User: The target is the ribonuclease P protein component: MRYRPLRHNSEFGRVYARGKAYVDHALVLYVLKTRAKQTRVGLTATKKVGCAVQRNRARRVMKAAIDEHLDYNIGGYNLIFVARAATPRLKSWQVSRAVARLFRAAGLPDKALRPDAPPPASRPPRRPSGPAPEDAAP

The starting nanobody, numbered sequentially, is: QVQLQESGGGLVQPGGSLRLSCAASGFTNDDYQVRWYRQAPGEEREFVAFIILFIDFTNYADSVKGRFTISRDNGKNTLYLQMNSLKPEDTAVYFCVAIDLYGGESWGQGTQVTVSS

Here is the predicted structure of the unmutated complex.
Amino acid sequence: MRYRPLRHNSEFGRVYARGKAYVDHALVLYVLKTRAKQTRVGLTATKKVGCAVQRNRARRVMKAAIDEHLDYNIGGYNLIFVARAATPRLKSWQVSRAVARLFRAAGLPDKALRPDAPPPASRPPRRPSGPAPEDAAP
Amino acid sequence: QVQLQESGGGLVQPGGSLRLSCAASGFTNDDYQVRWYRQAPGEEREFVAFIILFIDFTNYADSVKGRFTISRDNGKNTLYLQMNSLKPEDTAVYFCVAIDLYGGESWGQGTQVTVSS
Repeated sequence: MRYRPLRHNSEFGRVYARGKAYVDHALVLYVLKTRAKQTRVGLTATKKVGCAVQRNRARRVMKAAIDEHLDYNIGGYNLIFVARAATPRLKSWQVSRAVARLFRAAGLPDKALRPDAPPPASRPPRRPSGPAPEDAAP
Repeated sequence: QVQLQESGGGLVQPGGSLRLSCAASGFTNDDYQVRWYRQAPGEEREFVAFIILFIDFTNYADSVKGRFTISRDNGKNTLYLQMNSLKPEDTAVYFCVAIDLYGGESWGQGTQVTVSS
């Protein structure tokens, strides 16, 4: 399911001015509740994040995390995900965890918590020294 | 604790320019939004412009776009509002406000700008 982008400076400005910020080391999330039936999303990665390659990576890892957690059909929100300097240096599973924490803090529904949802990106499993410790659930 | 002090107001002719300063103390990082508001006598407070310090995002009220520019010094202690092509309707007390990421607000005392022939 695809989110609809915020496109114009005025749309970003409204979210920054009227929305509530939620902070993580990996990124900042601004949330503005709207009357629209669908959620719209902006991604911000400025030169303070780094060079163009780093900014592109930051956008990519954030977009992947958003796709795992956000169902924009559930209500009207305007969301802005703002990369921080750390964002392009983090693994995709670290950014996914950060988005989950931010959704919890903001009270946003998280589609990764649905019973039939595919598992989110995760840290590569450590190889245990003994028998497999996980006999059941993921 | 963040504290703000505006300066640079004064009397100016229509078409003139002024640069307002917002001297900030107590910033420990860039996790702030700084806004300029103005209020004319008997009017409600009006948004003018803001900057989000940890990104270079700026936004302006339509009434000042192209005439006003918000900026920050290299030392990160002072925010500026450059006001060009001033009009009588720009006459007001101008306030700067720092808003942290948790919604905490710190207001300056205001500086008077008067545009009159």

Advisor: All structures and binding effects here come from computation, not measurement.

User: Is the L53K+D56G candidate predicted to improve binding?

Advisor: No, it is a predicted regression. In the starting binder, Leu53's backbone hydrogen-bonds to target Lys48, while Asp56 grazes target Thr46 and Lys48. The candidate has no reliable pose. Adding a positive charge and removing a negative one near a lysine may be unfavorable.

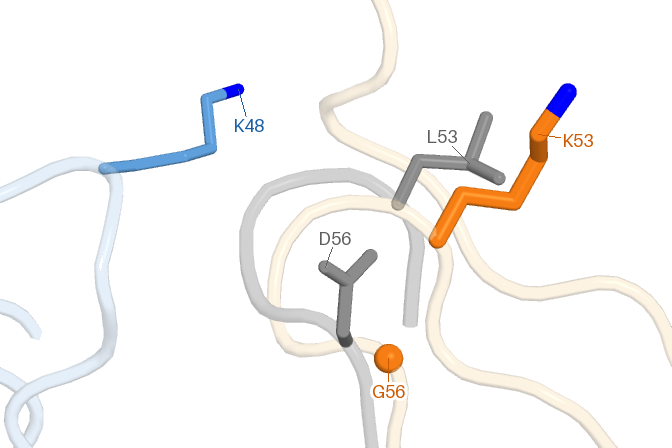
L53K+D56G beside target Lys48, with old side chains gray, new ones orange and target residues blue. In every panel, a dashed line is a polar contact in that particular model; only those that persist from model to model count as bonds in the text.

User: Would the binder bind better or worse after D31L+L101V?

Advisor: Better, as modelled, so this becomes the working design. In CDR1, Asp31's salt bridge to target Arg84 gives way to Leu31 packing against target Val23. In CDR3, Val101 keeps leucine's Val23 contact and adds target Ala21, though binder Phe54 leaves target Tyr30. Nonpolar side chains plausibly suit these strand residues, but neither swap can take sole credit.

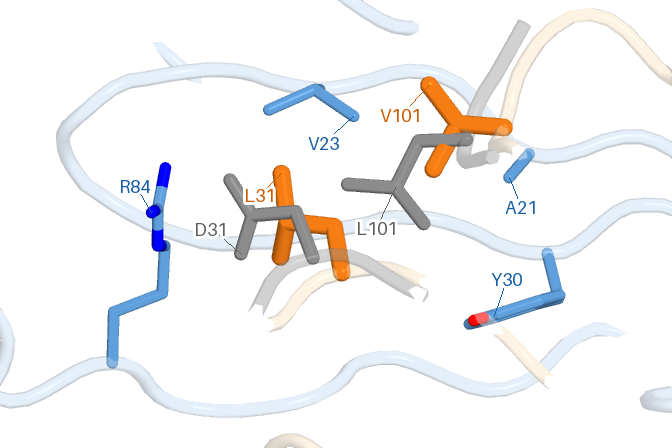
D31L+L101V with target Ala21, Val23, Tyr30 and Arg84.

User: Rate L31D+D56G as positive, negative or null for predicted affinity.

Advisor: Strongly negative, most likely. The swaps remove Leu31's packing on target Val23 and the salt bridge Asp56 now makes with target Lys48. No dependable pose emerges, and either loss could be responsible.

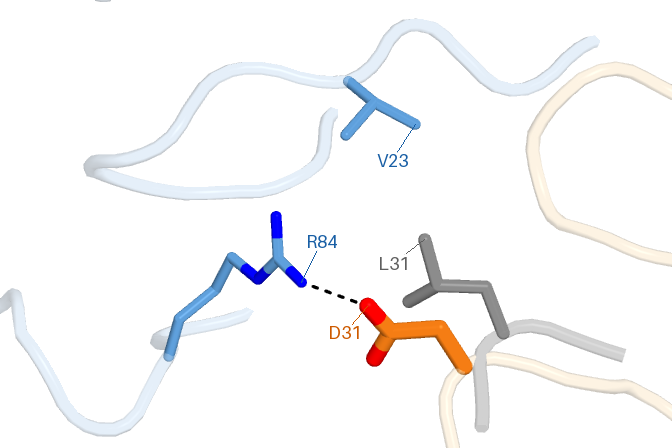
L31D with target Val23 and Arg84.

User: Does D100S+V101M represent an improvement?

Advisor: Yes, a predicted improvement, and both swaps join the working design. Neither Asp100 nor Ser100 steadily touches the target. Met101 keeps target Ala21 but loses Val23. Binder Tyr102 gains Val23 as Leu31 leaves it, and Ile55 reaches target Val82, while Thr58 and Asn59 lose hydrogen bonds to target Asn9. This mixed exchange doesn't clearly explain the gain.

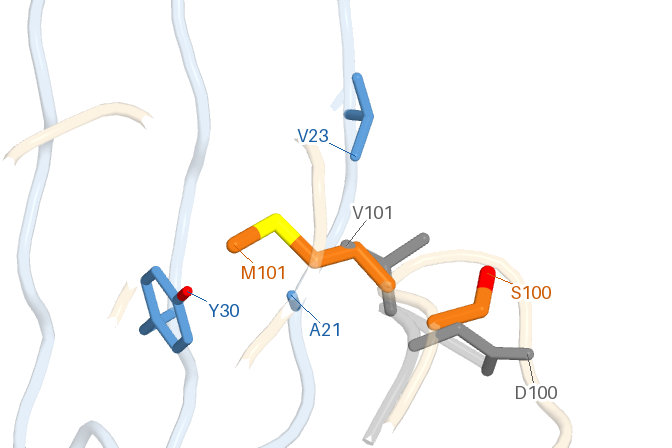
D100S+V101M with target Ala21, Val23 and Tyr30.

User: Is binding better or worse after L31R+Y102H?

Advisor: Much worse, by prediction, with no trustworthy pose. Leu31 lightly touches target Val23 and Arg84, and Tyr102 rests on Val23. Arginine may repel Arg84, and histidine offers Val23 a smaller, more polar ring.

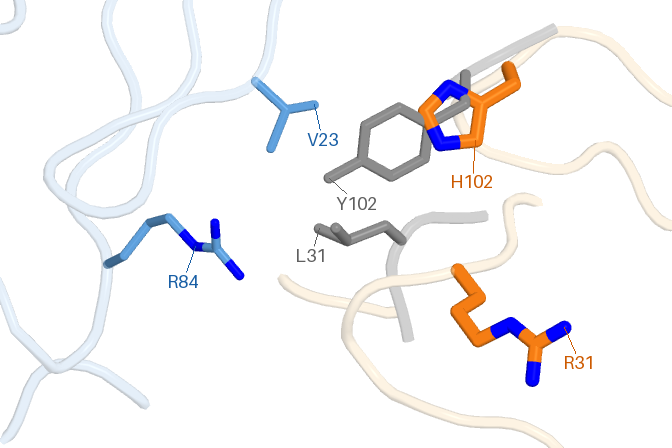
L31R+Y102H with target Val23 and Arg84.

User: How does R35W+Y102M rate for affinity?

Advisor: Negative, in the prediction. Trp35 keeps Arg35's packing on target Ala17 but loses its hydrogen bond to that residue's backbone. Met102 covers target Val23, as tyrosine does. Binder Gln33 gains a hydrogen bond to target Tyr30, while Phe50 leaves target Gly13. The reduced contact with the target's helix may be the cost.

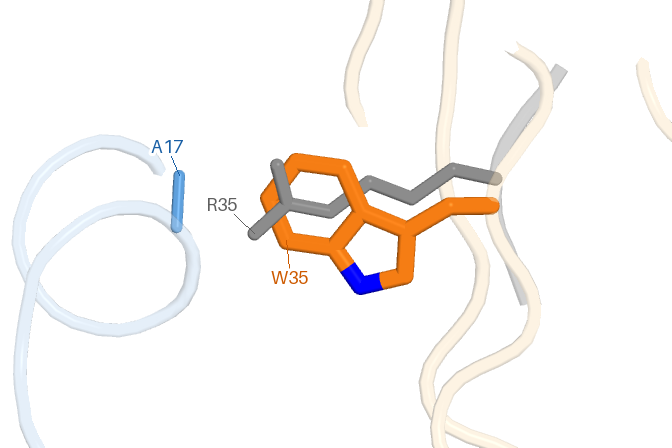
R35W with target Ala17.

User: Does F50V+I52P improve binding?

Advisor: No, a large regression is predicted. In CDR2, Phe50 spans target Gly13, Tyr16 and Ala17, whereas valine reaches only Ala17. Pro52 retains isoleucine's Tyr16 contact. Binder Tyr32 gains target Ala21 and Phe54 moves from target Val82 to Val23, but Asp56's salt bridge and Phe57's contact with target Asn9 disappear. A smaller side chain and a constrained backbone may unseat the loop.

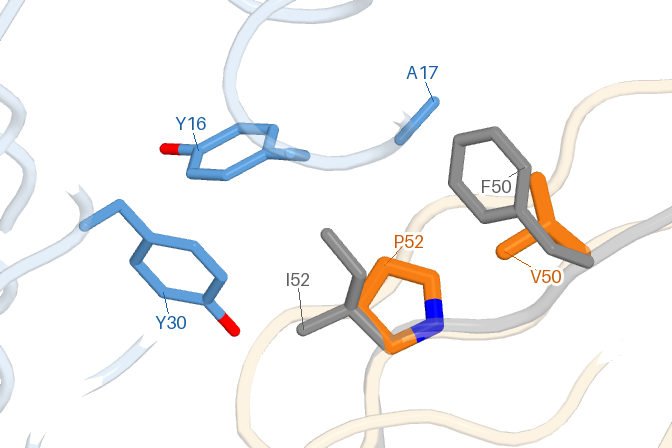
F50V+I52P with target Tyr16, Ala17 and Tyr30, the old binder laid onto the new pose.

User: Would the binder bind better or worse after F54L?

Advisor: Better, according to the prediction, and the swap enters the working design. Phe54 packs against target Val28 and Val82, while leucine only brushes those and Lys48. Elsewhere, binder Asp30 gains a salt bridge to Lys48, Leu31 regains target Val23, and Ile55 shifts from Val82 to target Thr44. The smaller side chain may let its neighbors settle more favorably.

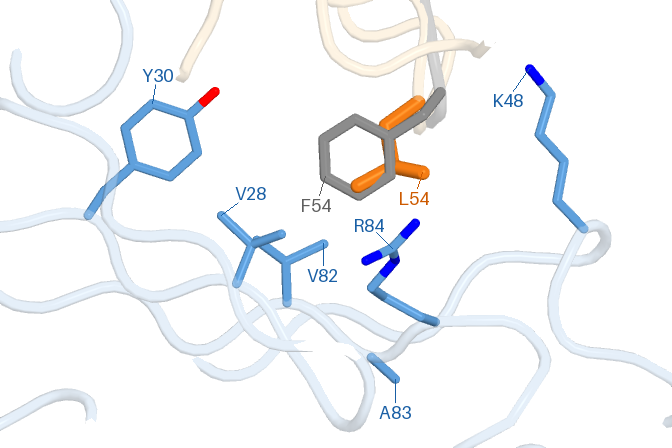
F54L with target Val28, Tyr30, Lys48 and Val82.

User: Is F50Y+I55G positive, negative or null?

Advisor: Strongly negative for predicted affinity, and the pose becomes uncertain. Phe50 lies against target Gly13, Tyr16 and Ala17, and Ile55 against target Tyr16, Thr44 and Thr46. Glycine removes the latter side chain, and tyrosine's hydroxyl may crowd the helix, but the effects can't be separated.

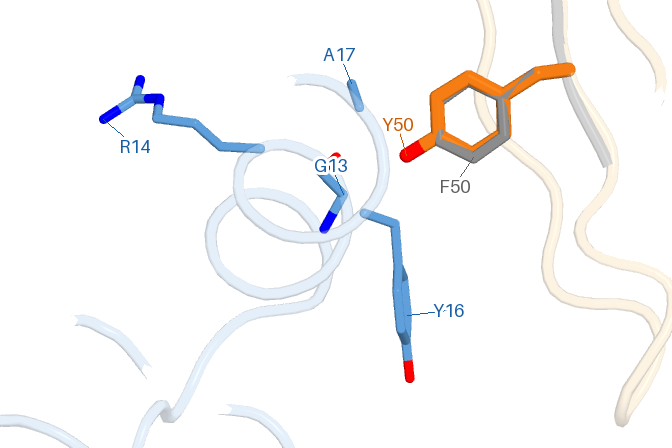
F50Y with target Gly13, Arg14, Tyr16 and Ala17, the variant laid onto the earlier pose.

User: Is M101I+Y102L an improvement?

Advisor: No, predicted binding declines. In the current working design, Met101 reaches target Ala21, Val23, Val28 and Tyr30, while isoleucine reaches only the first two. Leu102 keeps tyrosine's Val23 contact. Binder Leu54 gains Val28, and Phe50 loses target Gly13. Methionine's long, flexible chain may cover these strands better.

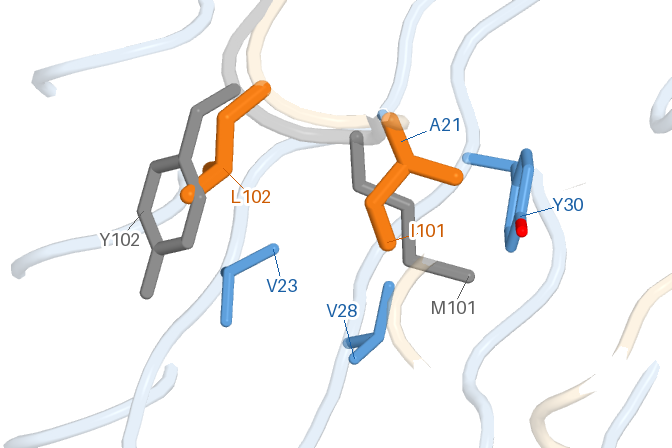
M101I+Y102L with target Ala21, Val23, Val28 and Tyr30.

User: Would the binder fare better or worse with L31Y?

Advisor: Far worse, as computed. Leu31 packs against target Val23 and Arg84. Tyrosine packs on Arg84 and hydrogen-bonds to it, but abandons Val23. Binder Met101 also loses target Val28, although Leu54 gains a backbone hydrogen bond to target Lys48. The new bonds apparently don't repay the lost nonpolar packing.

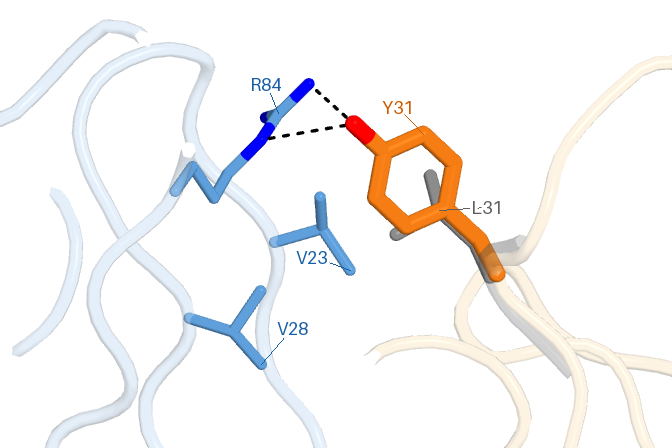
L31Y with target Val23, Val28 and Arg84.

User: Rate D30T+L31M for affinity.

Advisor: Strongly negative, the prediction says, with no convincing pose. Threonine cannot replace binder Asp30's salt bridge to target Lys48. Methionine stays nonpolar but may fit target Val23 and Arg84 differently from leucine. Either could matter.

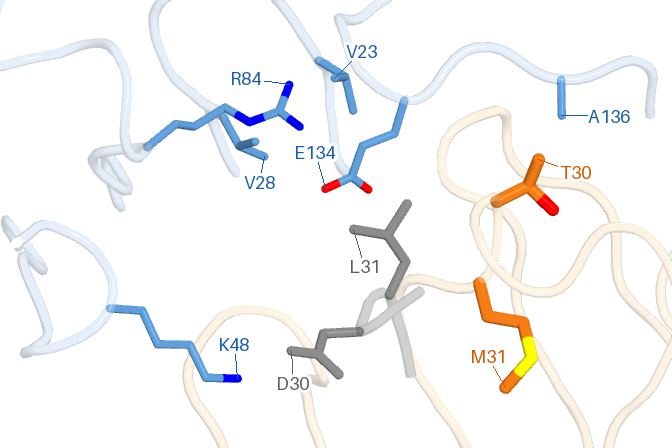
D30T+L31M with target Val23, Val28, Lys48 and Arg84.

User: Does L54F+D56G improve binding?

Advisor: No, it is a large predicted regression. Phe54 turns leucine's light touch on target Val28 and Val82 into packing, but binder Met101 loses Val28. Gly56 forfeits aspartate's salt bridge to target Lys48 and makes no stable contact. The ring may displace methionine, compounding the lost charge pair.

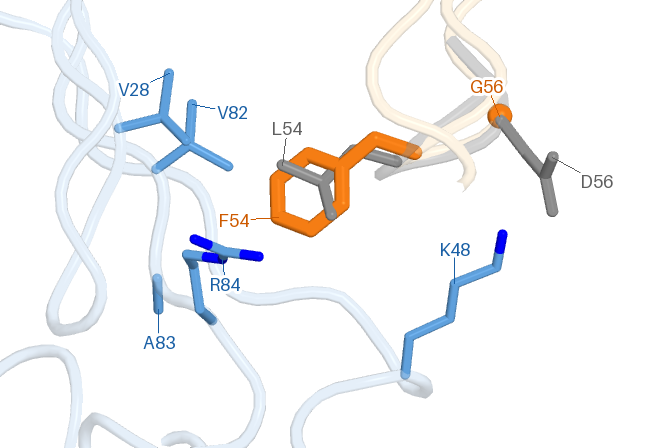
L54F+D56G with target Val28, Lys48 and Val82.

User: Is binding better or worse after Q33E?

Advisor: Worse, in the model. Binder Gln33 hydrogen-bonds to target Tyr16's backbone, while glutamate finds no lasting contact, perhaps because it lacks the amide's hydrogen-bond donor. Binder Arg35's bond to target Ala17 also goes, as do Phe50's contact with target Gly13 and Ile55's with Thr44. New strand packing by binder Ile52 and Leu54 apparently doesn't compensate.

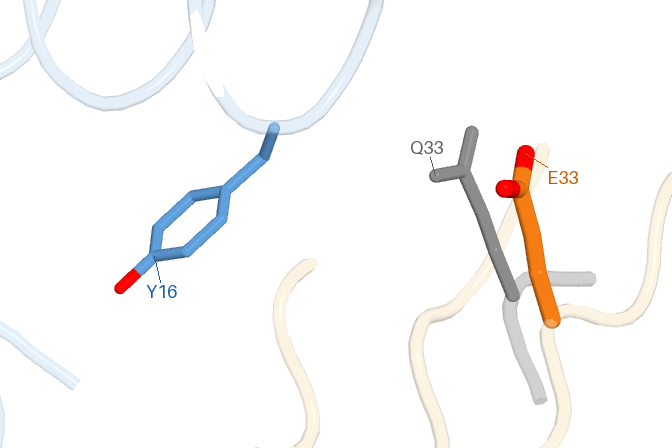
Q33E with target Tyr16.

User: Is L31N positive, negative or null?

Advisor: Strongly negative for predicted affinity. Asparagine trades leucine's packing on target Val23 and Arg84 for a hydrogen bond to Arg84. Target Val28 gains binder Leu54 but loses Met101. As with tyrosine, bonding to Arg84 seems a poor substitute for covering Val23.

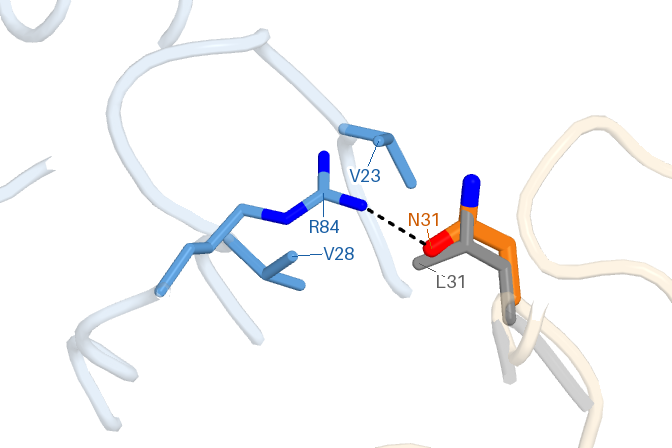
L31N with target Val23, Val28 and Arg84.

User: Does L54F+Y102W represent an improvement?

Advisor: No, predicted binding falls sharply. Phe54 again packs on target Val28 and Val82 more closely than leucine, and Trp102 keeps tyrosine's contact with target Val23. However, binder Leu31 loses Val23 and Met101 loses Val28, suggesting that the bulkier rings crowd out their neighbors.

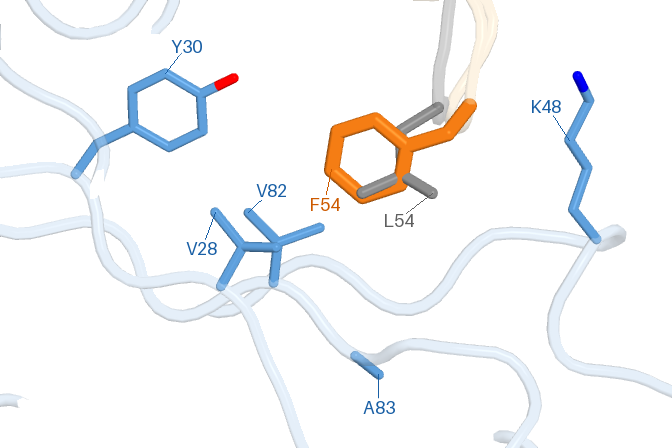
L54F with target Val28, Tyr30, Lys48 and Val82.

User: Would L53F+F57L bind better or worse?

Advisor: Much worse, by prediction. Phe53 preserves leucine's backbone hydrogen bond to target Lys48. Phe57 covers target Asn9, Phe12, Gly13 and Tyr16, whereas Leu57 keeps only Tyr16. Binder Phe50, Ile55 and Met101 also lose target Gly13, Thr44 and Val28, respectively. Reduced helix coverage is a plausible cause, though neither swap appears alone.

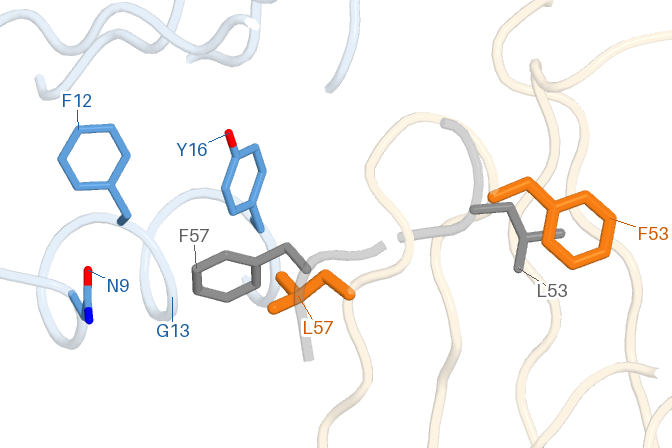
L53F+F57L with target Asn9, Phe12, Gly13 and Tyr16.

User: Which design comes out best, and what does this target want?

Advisor: The best carries D31L+F54L+D100S+L101M. It has a confidently modelled interface and is predicted to bind far better than the start: QVQLQESGGGLVQPGGSLRLSCAASGFTNDLYQVRWYRQAPGEEREFVAFIILLIDFTNYADSVKGRFTISRDNGKNTLYLQMNSLKPEDTAVYFCVAISMYGGESWGQGTQVTVSS

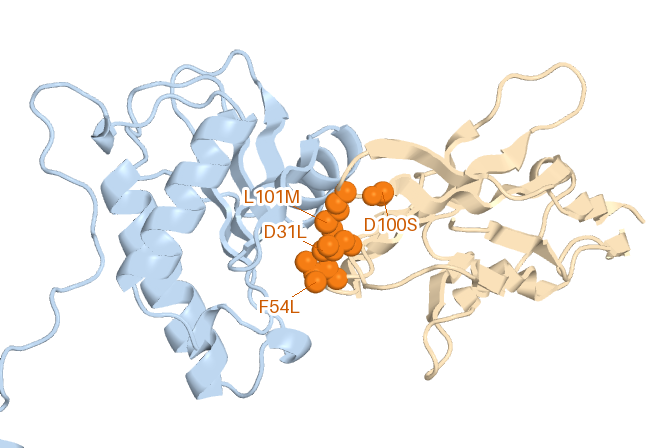
The final complex, target pale blue and binder pale orange, with side chains changed from the start as orange spheres.

On the target's helix, the predictions favor broad nonpolar coverage from binder Phe50 and Phe57, with Ile52 and Ile55 against target Tyr16. They also favor Gln33 and Arg35, which hydrogen-bond to the helix backbone.

On the target's strands, they favor binder Leu31 and Tyr102 against Val23, a long, flexible Met101 reaching from Ala21 to Tyr30, and leucine over phenylalanine at binder position 54. Near target Lys48, they favor acidic binder residues at 30 and 56, alongside Leu53's backbone hydrogen bond.

They disfavor trading Leu31's packing for a hydrogen bond, or making Gln33 acidic. With less certainty, since those swaps come in pairs, they also disfavor removing the acids near Lys48, shrinking the side chains against the helix, or crowding the strands with larger rings.